The starting design is a 65-residue minibinder that lies against an archaeal phosphoesterase, pairing its second strand with a target strand and resting its helix alongside.

Target sequence: MKYGILSDTHIYYDTNKSKVNSLLKKLGKVFDDVEEIFHAGDVCDEFFINELSKIAPVKCVSGNMDNINDLESFLKFSIQKYNIGLIHEPPYDLENFFKTNKLQILIHGHTHRPLIKGTPYNTLILNPGSPTRPKAPKPRPGFKPPKARPSVIIMEIDKNSLLKTFLVNI

Starting binder: MIREIEAKEVDAYEENARLVNLSQRPDYELEVEAKPLSGGGWELRATVRSKDGSDEEKFVFRTKA

Computed backbone of the complex, before any changes:
């Protein structure tokens, strides 16, 4: 079972329609076989949620730039054995947040930087970056700084609960 | 090229930056197989692979409680 993960798309009422259509075409190709799409906020226009829903069912949370009624700020759900949290900007005290909510996967946005990070807790952290306003990952000593590239994540959970994640540059 | 690197219990931010930097090359993707560890924490088995299959690097990282 595959799941599409994106965030921080920042599509507004007046965003150039050719750019929006180009993005939706890319997402339709990358997410063509996903069971569900998770959007970690800053979608910015309900129209874009509706367009994503044509690809697969959507869970979307409210981000700091959203002004959309009916979006929850935080969603919890389960896929097989995995308790999953979806939130735009997690609280500062991550350890307490993970424990209180018994999270095994946290999906978040806000930074526009992709992240696939294990923690010393029971929680794996996923941030898909942004497909429209990417920020470069922080530089590592001894490496030249990476470039900002548009990205999404595909999460795969097989019948044996094997978890795979794919950072896809689009 | 196939390379397995076991990470020590180090700042997982630095490990993520390495994985993402490697995946930012054109026509590459990053696959991460993630397993929770019984005592807490995660094992990440990362593969950075070219889309045509001509190049591949593998990494193993563990974060422990």

All structures and binding outcomes described here are computed predictions rather than measurements.

Binder Leu30, Val32 and Ala34 make backbone hydrogen bonds with target Leu167, Thr165 and Leu163. Binder Trp42 nestles against target Gly118, Leu124 and Leu163, while the helix reaches from target Lys117 to the proline-rich loop around target Arg140. Below, residues belong to the binder unless marked as the target's, and the baseline is the best design so far.

Trial 1, Asn16Ser + Leu44Phe, scores far below the starting design. Asn16 had touched target Leu115 and hydrogen-bonded to the target Ile116 backbone, while Leu44 only grazed the target. Serine may be too short or phenylalanine too bulky, but the variant cannot be placed reliably.

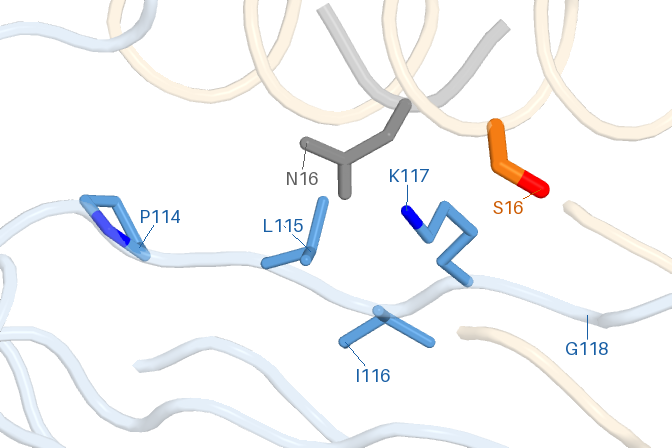
Asn16Ser near target Leu115 and Ile116, with the old side chain gray, the new one orange and target residues blue. In every panel, a dashed line is a polar contact in that particular model; the discussion ignores those that don't recur across predictions.

In trial 2, Gln24Arg + Leu44Tyr, predicted affinity is lower. Gln24 had hydrogen-bonded to target Arg149 and Asn169, and the new pose is uncertain. An aromatic ring at position 44 is a suspect, though neither trial isolates it.

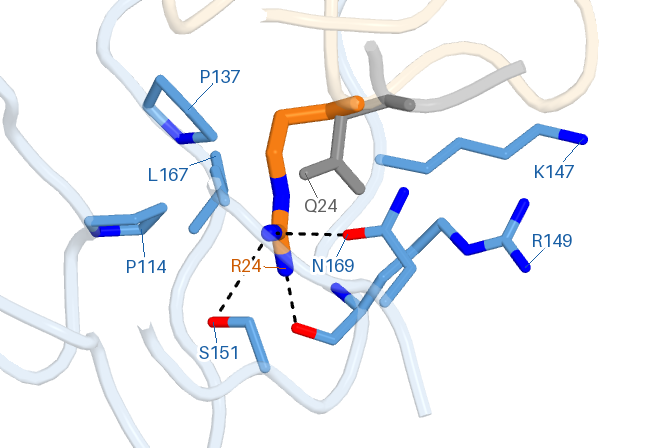
Gln24Arg near target Arg149 and Asn169.

Trial 3, Tyr13Glu + Asn16Met, scores about level with the baseline, which stays. Glu13 trades a hydrogen bond to the target Lys138 backbone for a salt bridge with target Lys117. Met16 leans on target Ile116 instead of hydrogen-bonding to it. Gains and losses plausibly cancel.

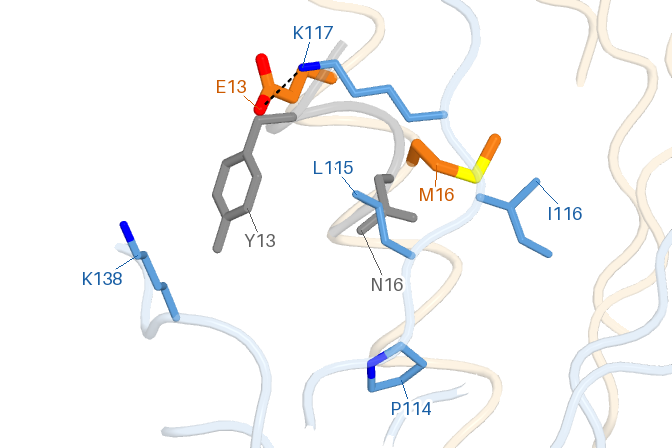
Tyr13Glu + Asn16Met with target Ile116, Lys117 and Lys138.

Trial 4, Asn16Met + Ser23Ala, is predicted to destabilize the complex. Ala23 keeps the backbone hydrogen bond to target Asn169, and Met16 again swaps a hydrogen bond for packing. Without Glu13's salt bridge, that exchange may go uncompensated.

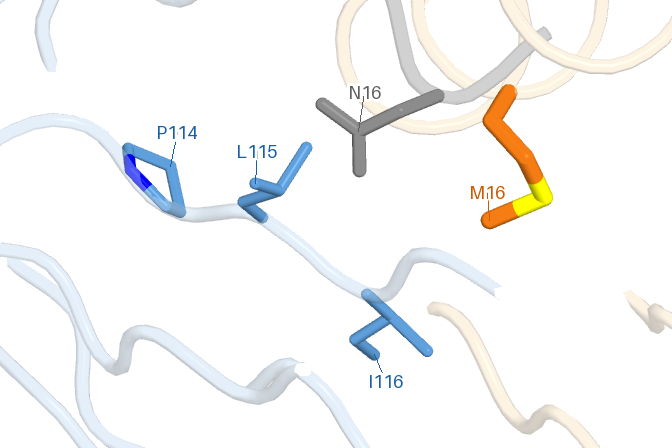
Asn16Met beside target Leu115 and Ile116.

Trial 5, Gln24Arg + Ala34Ser, scores above the baseline, and both substitutions are kept. Arg24 adds a hydrogen bond to the target Arg149 backbone, which may outweigh bringing like charges together. Ser34 preserves alanine's contacts, and Arg18 now meets target Phe143. Neither substitution can take sole credit.

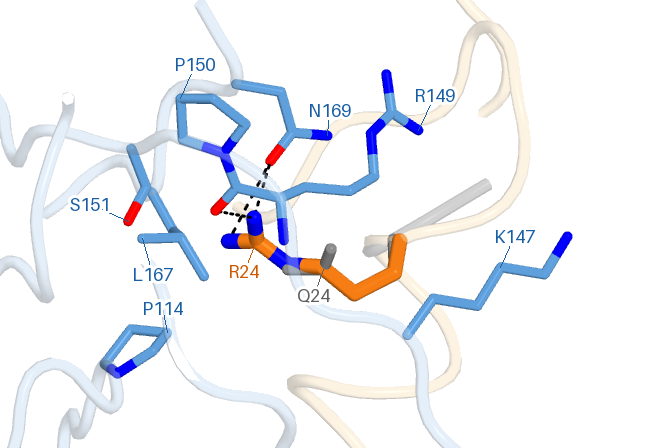
Gln24Arg with target Lys147, Arg149 and Asn169.

With Arg18Tyr + Glu29Ile in trial 6, predicted affinity is higher, and the pair joins the baseline. Position 18 leaves target Phe143 to hydrogen-bond with the target Ile116 backbone, while Ile29 brushes target Phe166 and Leu167. The binder shifts, bringing Leu19 onto target Pro137 and Val20 onto target Phe143 and Pro146. This nonpolar packing may contribute.

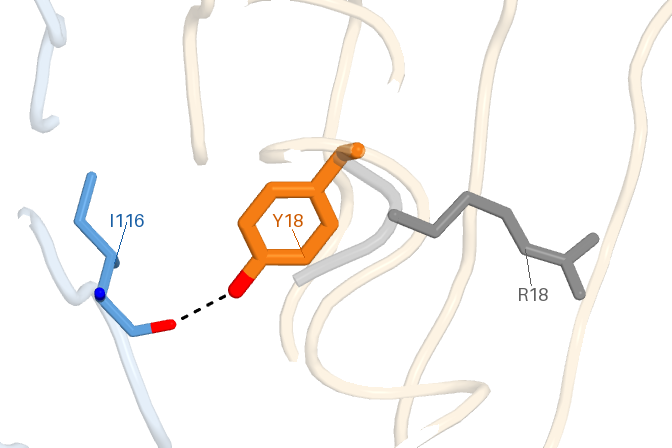
Arg18Tyr near target Ile116, with the old binder overlaid on the new pose.

Trial 7, Asn16Met + Val20Ile, scores below the baseline. Met16 reaches target Ile116, and Ile20 sits against target Pro114, Leu115, Pro137 and Leu167. The binder moves, however, giving up Tyr18's hydrogen bond and the loop contacts of Ala17 and Leu19, which may be worth more.

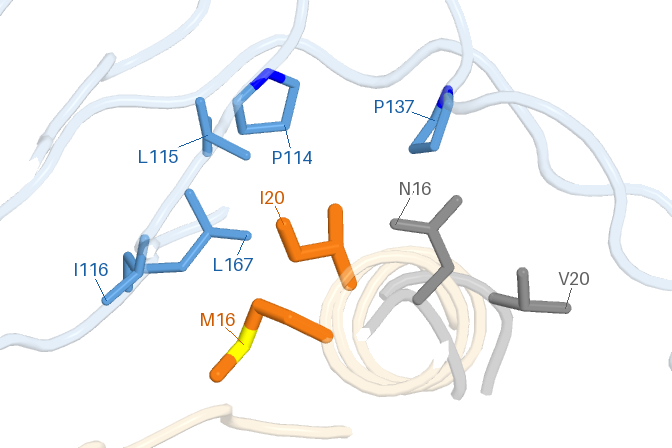
Asn16Met + Val20Ile near target Pro114, Ile116 and Pro137, with the old binder overlaid on the new pose.

Trial 8, Ala12Leu + Leu19Lys + Gly41Asp, is predicted to destabilize the complex severely, and no dependable pose emerges. Lysine puts charge where Leu19 met nonpolar target Leu115 and Pro137. Aspartate might also strain the backbone where Gly41 bonded to target Tyr121.

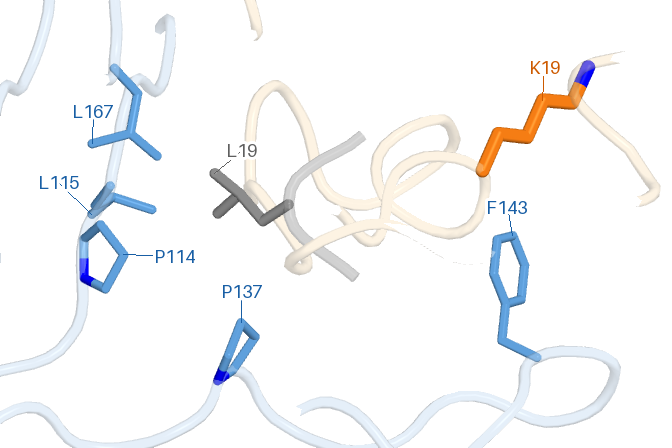
Leu19Lys near target Leu115 and Pro137, with the variant overlaid on the earlier pose.

Predicted affinity is lower for trial 9, Glu15Leu + Leu22Phe. Glu15's salt bridge to target Lys117 and Leu22's contact with target Leu167 both vanish. Neither replacement engages the target steadily, so the extra hydrophobic surface apparently earns nothing.

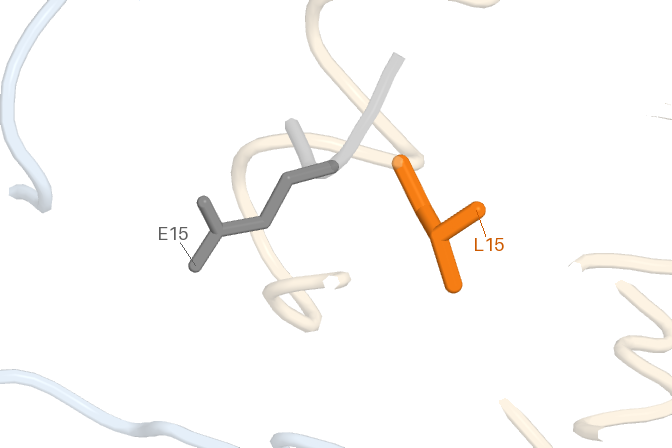
Glu15Leu, with the old binder overlaid on the new pose and no target residue near enough to draw.

Trial 10, Glu15Thr + Leu30Ile + Thr63His, scores far below the baseline. Ile30 maintains the strand pairing, but Thr15 loses the salt bridge, and His63 retains target Gly118 while releasing target Thr119 and Pro120. These losses, along with reduced helix packing, probably add up.

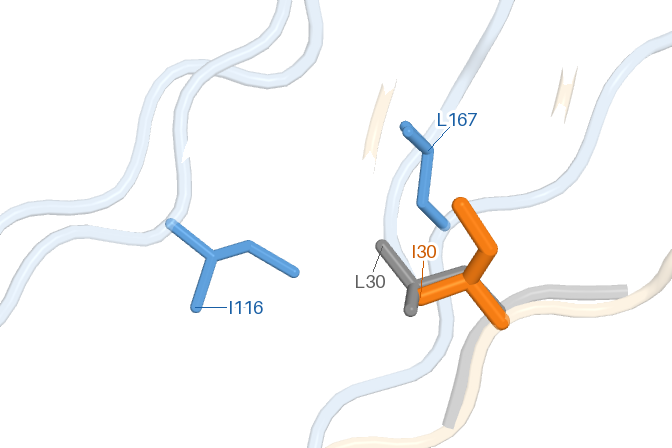
Leu30Ile beside target Ile116 and Leu167.

In trial 11, Ser23Asp + Glu31Lys + Glu33Asp, predicted affinity is much lower, and the pose is unresolved. Ser23 had hydrogen-bonded to the target Lys147 backbone, and Glu31 had formed a salt bridge with target Lys164. Aspartate lacks serine's hydrogen-bond donor, and Lys31 could turn attraction into repulsion.

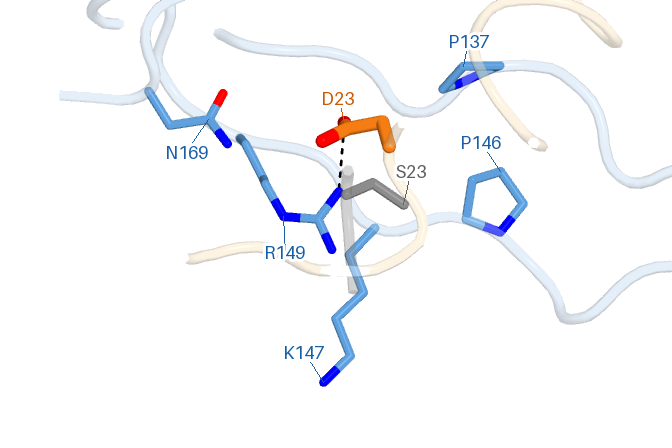
Ser23Asp near target Pro146, Lys147 and Arg149.

Trial 12, Ala17Asp + Leu30Gly, scores far below the baseline, with no trustworthy placement. Ala17 had rested on target Phe143, an unlikely partner for a carboxylate. Glycine removes the side chain that covered target Leu167 and may loosen the paired strand.

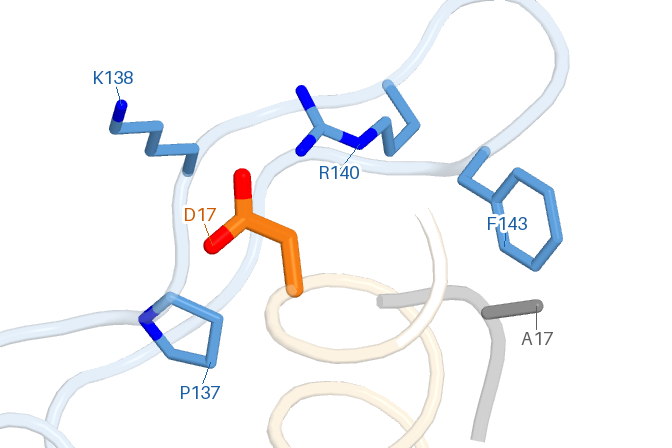
Ala17Asp near target Arg140 and Phe143, with the variant overlaid on the earlier pose.

Trial 13, Asn16Met + Glu33His + Lys35Phe, is predicted to stabilize the complex greatly and becomes the baseline. Phe35 lies against target Leu162, which lysine only skimmed, and position 33 moves from that leucine to target Lys164. Met16 has no steady contact. The binder also shifts: Tyr18 releases target Ile116, Glu9 forms a salt bridge with target Lys117, and Val10 pairs backbones with target Gly118. Both the ring-on-leucine packing and the new pairing could help, but their effects cannot be separated.

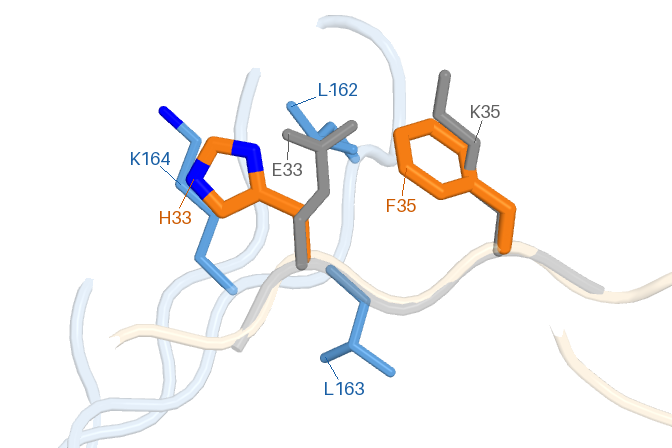
Glu33His + Lys35Phe with target Leu162, Leu163 and Lys164.

Trial 14, Ala17Asn + Pro36Ala, has much lower predicted affinity. Asn17 loses alanine's contact with target Pro146, and position 36 makes no steady contact before or after. The contacts hardly explain so large a drop, although proline may help hold the binder's shape.

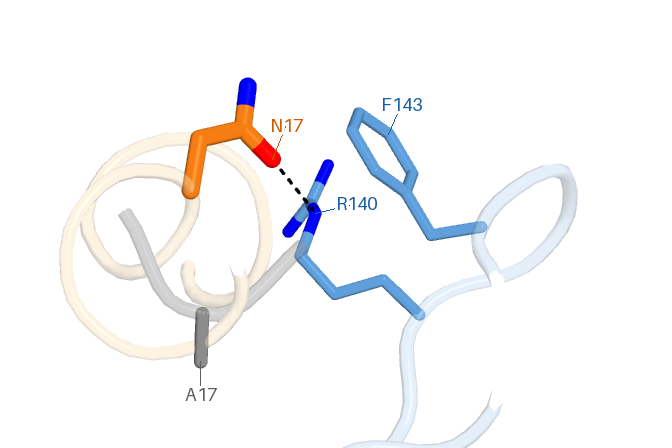
Ala17Asn near target Arg140 and Phe143, with the old binder overlaid on the new pose.

Trial 15, Tyr13Glu + Thr63Val, scores far below the baseline. Tyr13 had by now settled against target Pro114, Pro137 and Leu167. Glu13 abandons that patch and takes over target Lys117 from Glu9 as the binder shifts. Val63 still packs but lacks the hydroxyl to bond with the target Thr119 backbone. Tyr13Glu may cost more than in trial 3 because tyrosine's role has changed.

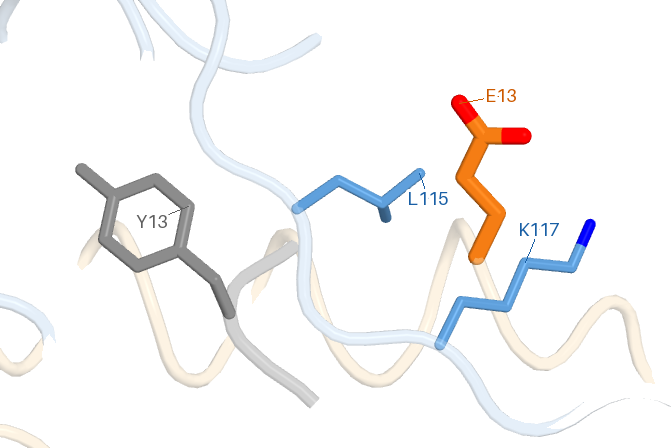
Tyr13Glu near target Leu115 and Lys117, with the old binder overlaid on the new pose.

Trial 16, Val20Ile + Phe35Lys + Thr63Val, is predicted to destabilize the complex sharply. Lys35 lets go of target Leu162, and Val63 again forfeits the hydrogen bond. Unlike the disengaged Val20, Ile20 occupies Tyr13's patch, perhaps driving the shift that breaks Glu9's salt bridge and Val10's pairing.

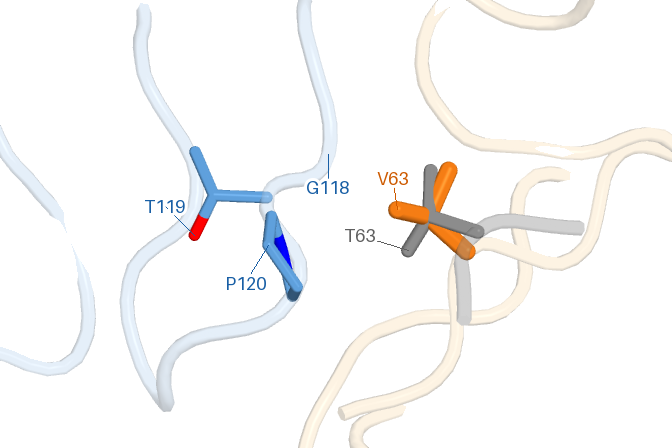
Thr63Val beside target Gly118, Thr119 and Pro120.

For trial 17, Asn21Ser + Tyr28Phe + His33Glu, predicted affinity is far lower. Ser21 and Phe28 scarcely reach the target, while Glu33 still touches target Lys164 and Glu31 regains its salt bridge there. The substituted sites thus explain little, though Ser23's lost hold on target Pro146 and the target Lys147 backbone may matter.

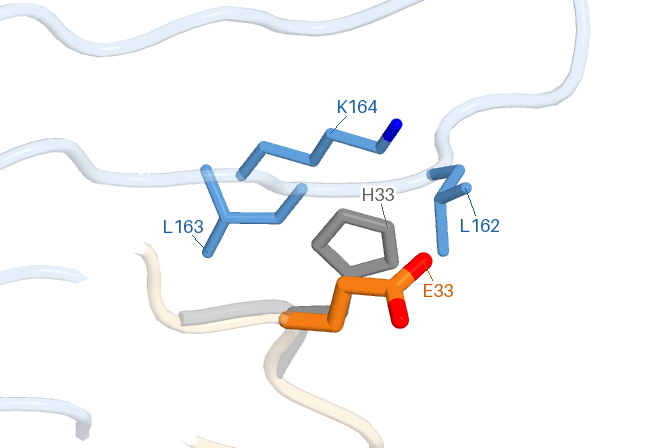
His33Glu beside target Leu162 and Lys164.

Trial 18, Val20Ile + Asn21Ser + Lys51Leu, scores far below the baseline. None of the old residues had steady contacts. Ile20 now enters Tyr13's patch and Ser21 meets target Pro146, while Leu51 stays clear. Val10 and Asp11 lose their hydrogen bonds to target Gly118 and Ile116, suggesting that the new packing displaces something more valuable.

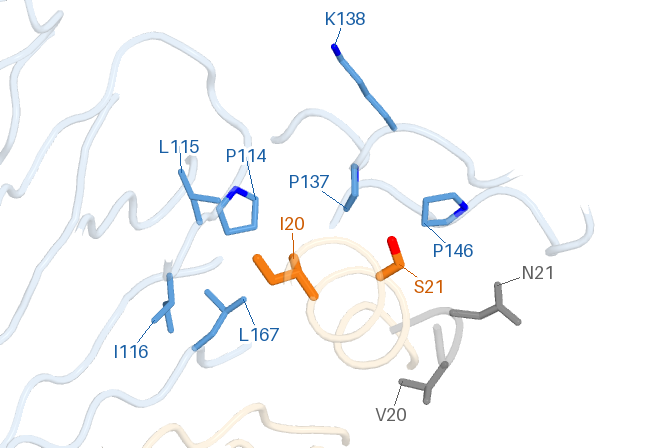
Val20Ile + Asn21Ser near target Pro114, Pro137 and Pro146, with the old binder overlaid on the new pose.

The best design overall comes from trial 13 and scores far above the start, with a confidently predicted interface. It carries Asn16Met + Arg18Tyr + Gln24Arg + Glu29Ile + Glu33His + Ala34Ser + Lys35Phe.

Final binder: MIREIEAKEVDAYEEMAYLVNLSRRPDYILEVHSFPLSGGGWELRATVRSKDGSDEEKFVFRTKA

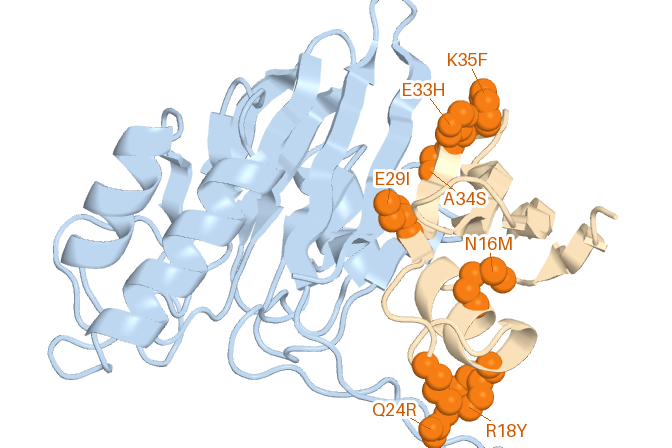
The final complex, with the target pale blue, the binder pale orange and side chains that differ from the start as orange spheres.

The predictions favor a binder that pairs backbones with the target in two stretches: Leu30, Val32 and Ser34 along target Leu163 to Leu167, and Val10 and Ala12 along target Ile116 to Gly118. Around this frame they favor aromatic side chains on nonpolar surfaces, with Phe35 on target Leu162, Trp42 on target Leu124, Tyr13 on target Pro114 and Pro137, and Tyr18 on target Phe143 and Pro146. The preferred design also keeps a small Ala17, hydroxyls at Ser23 and Thr63 that bond to the target backbone, Arg24 bonding to the target Pro145 backbone, and His33 against target Lys164. Acidic Glu9 meets target Lys117, and Glu14 and Glu15 meet target Arg140.

The predictions disfavor variants with an aromatic ring at position 44, isoleucine at 20, a polar residue at 17, glycine at 30, or no hydroxyl at 23 or 63. Because the substitutions came in groups, each of these preferences is an inference. Added hydrophobic contact appears to be a poor trade when it pulls the binder away from its existing hydrogen bonds.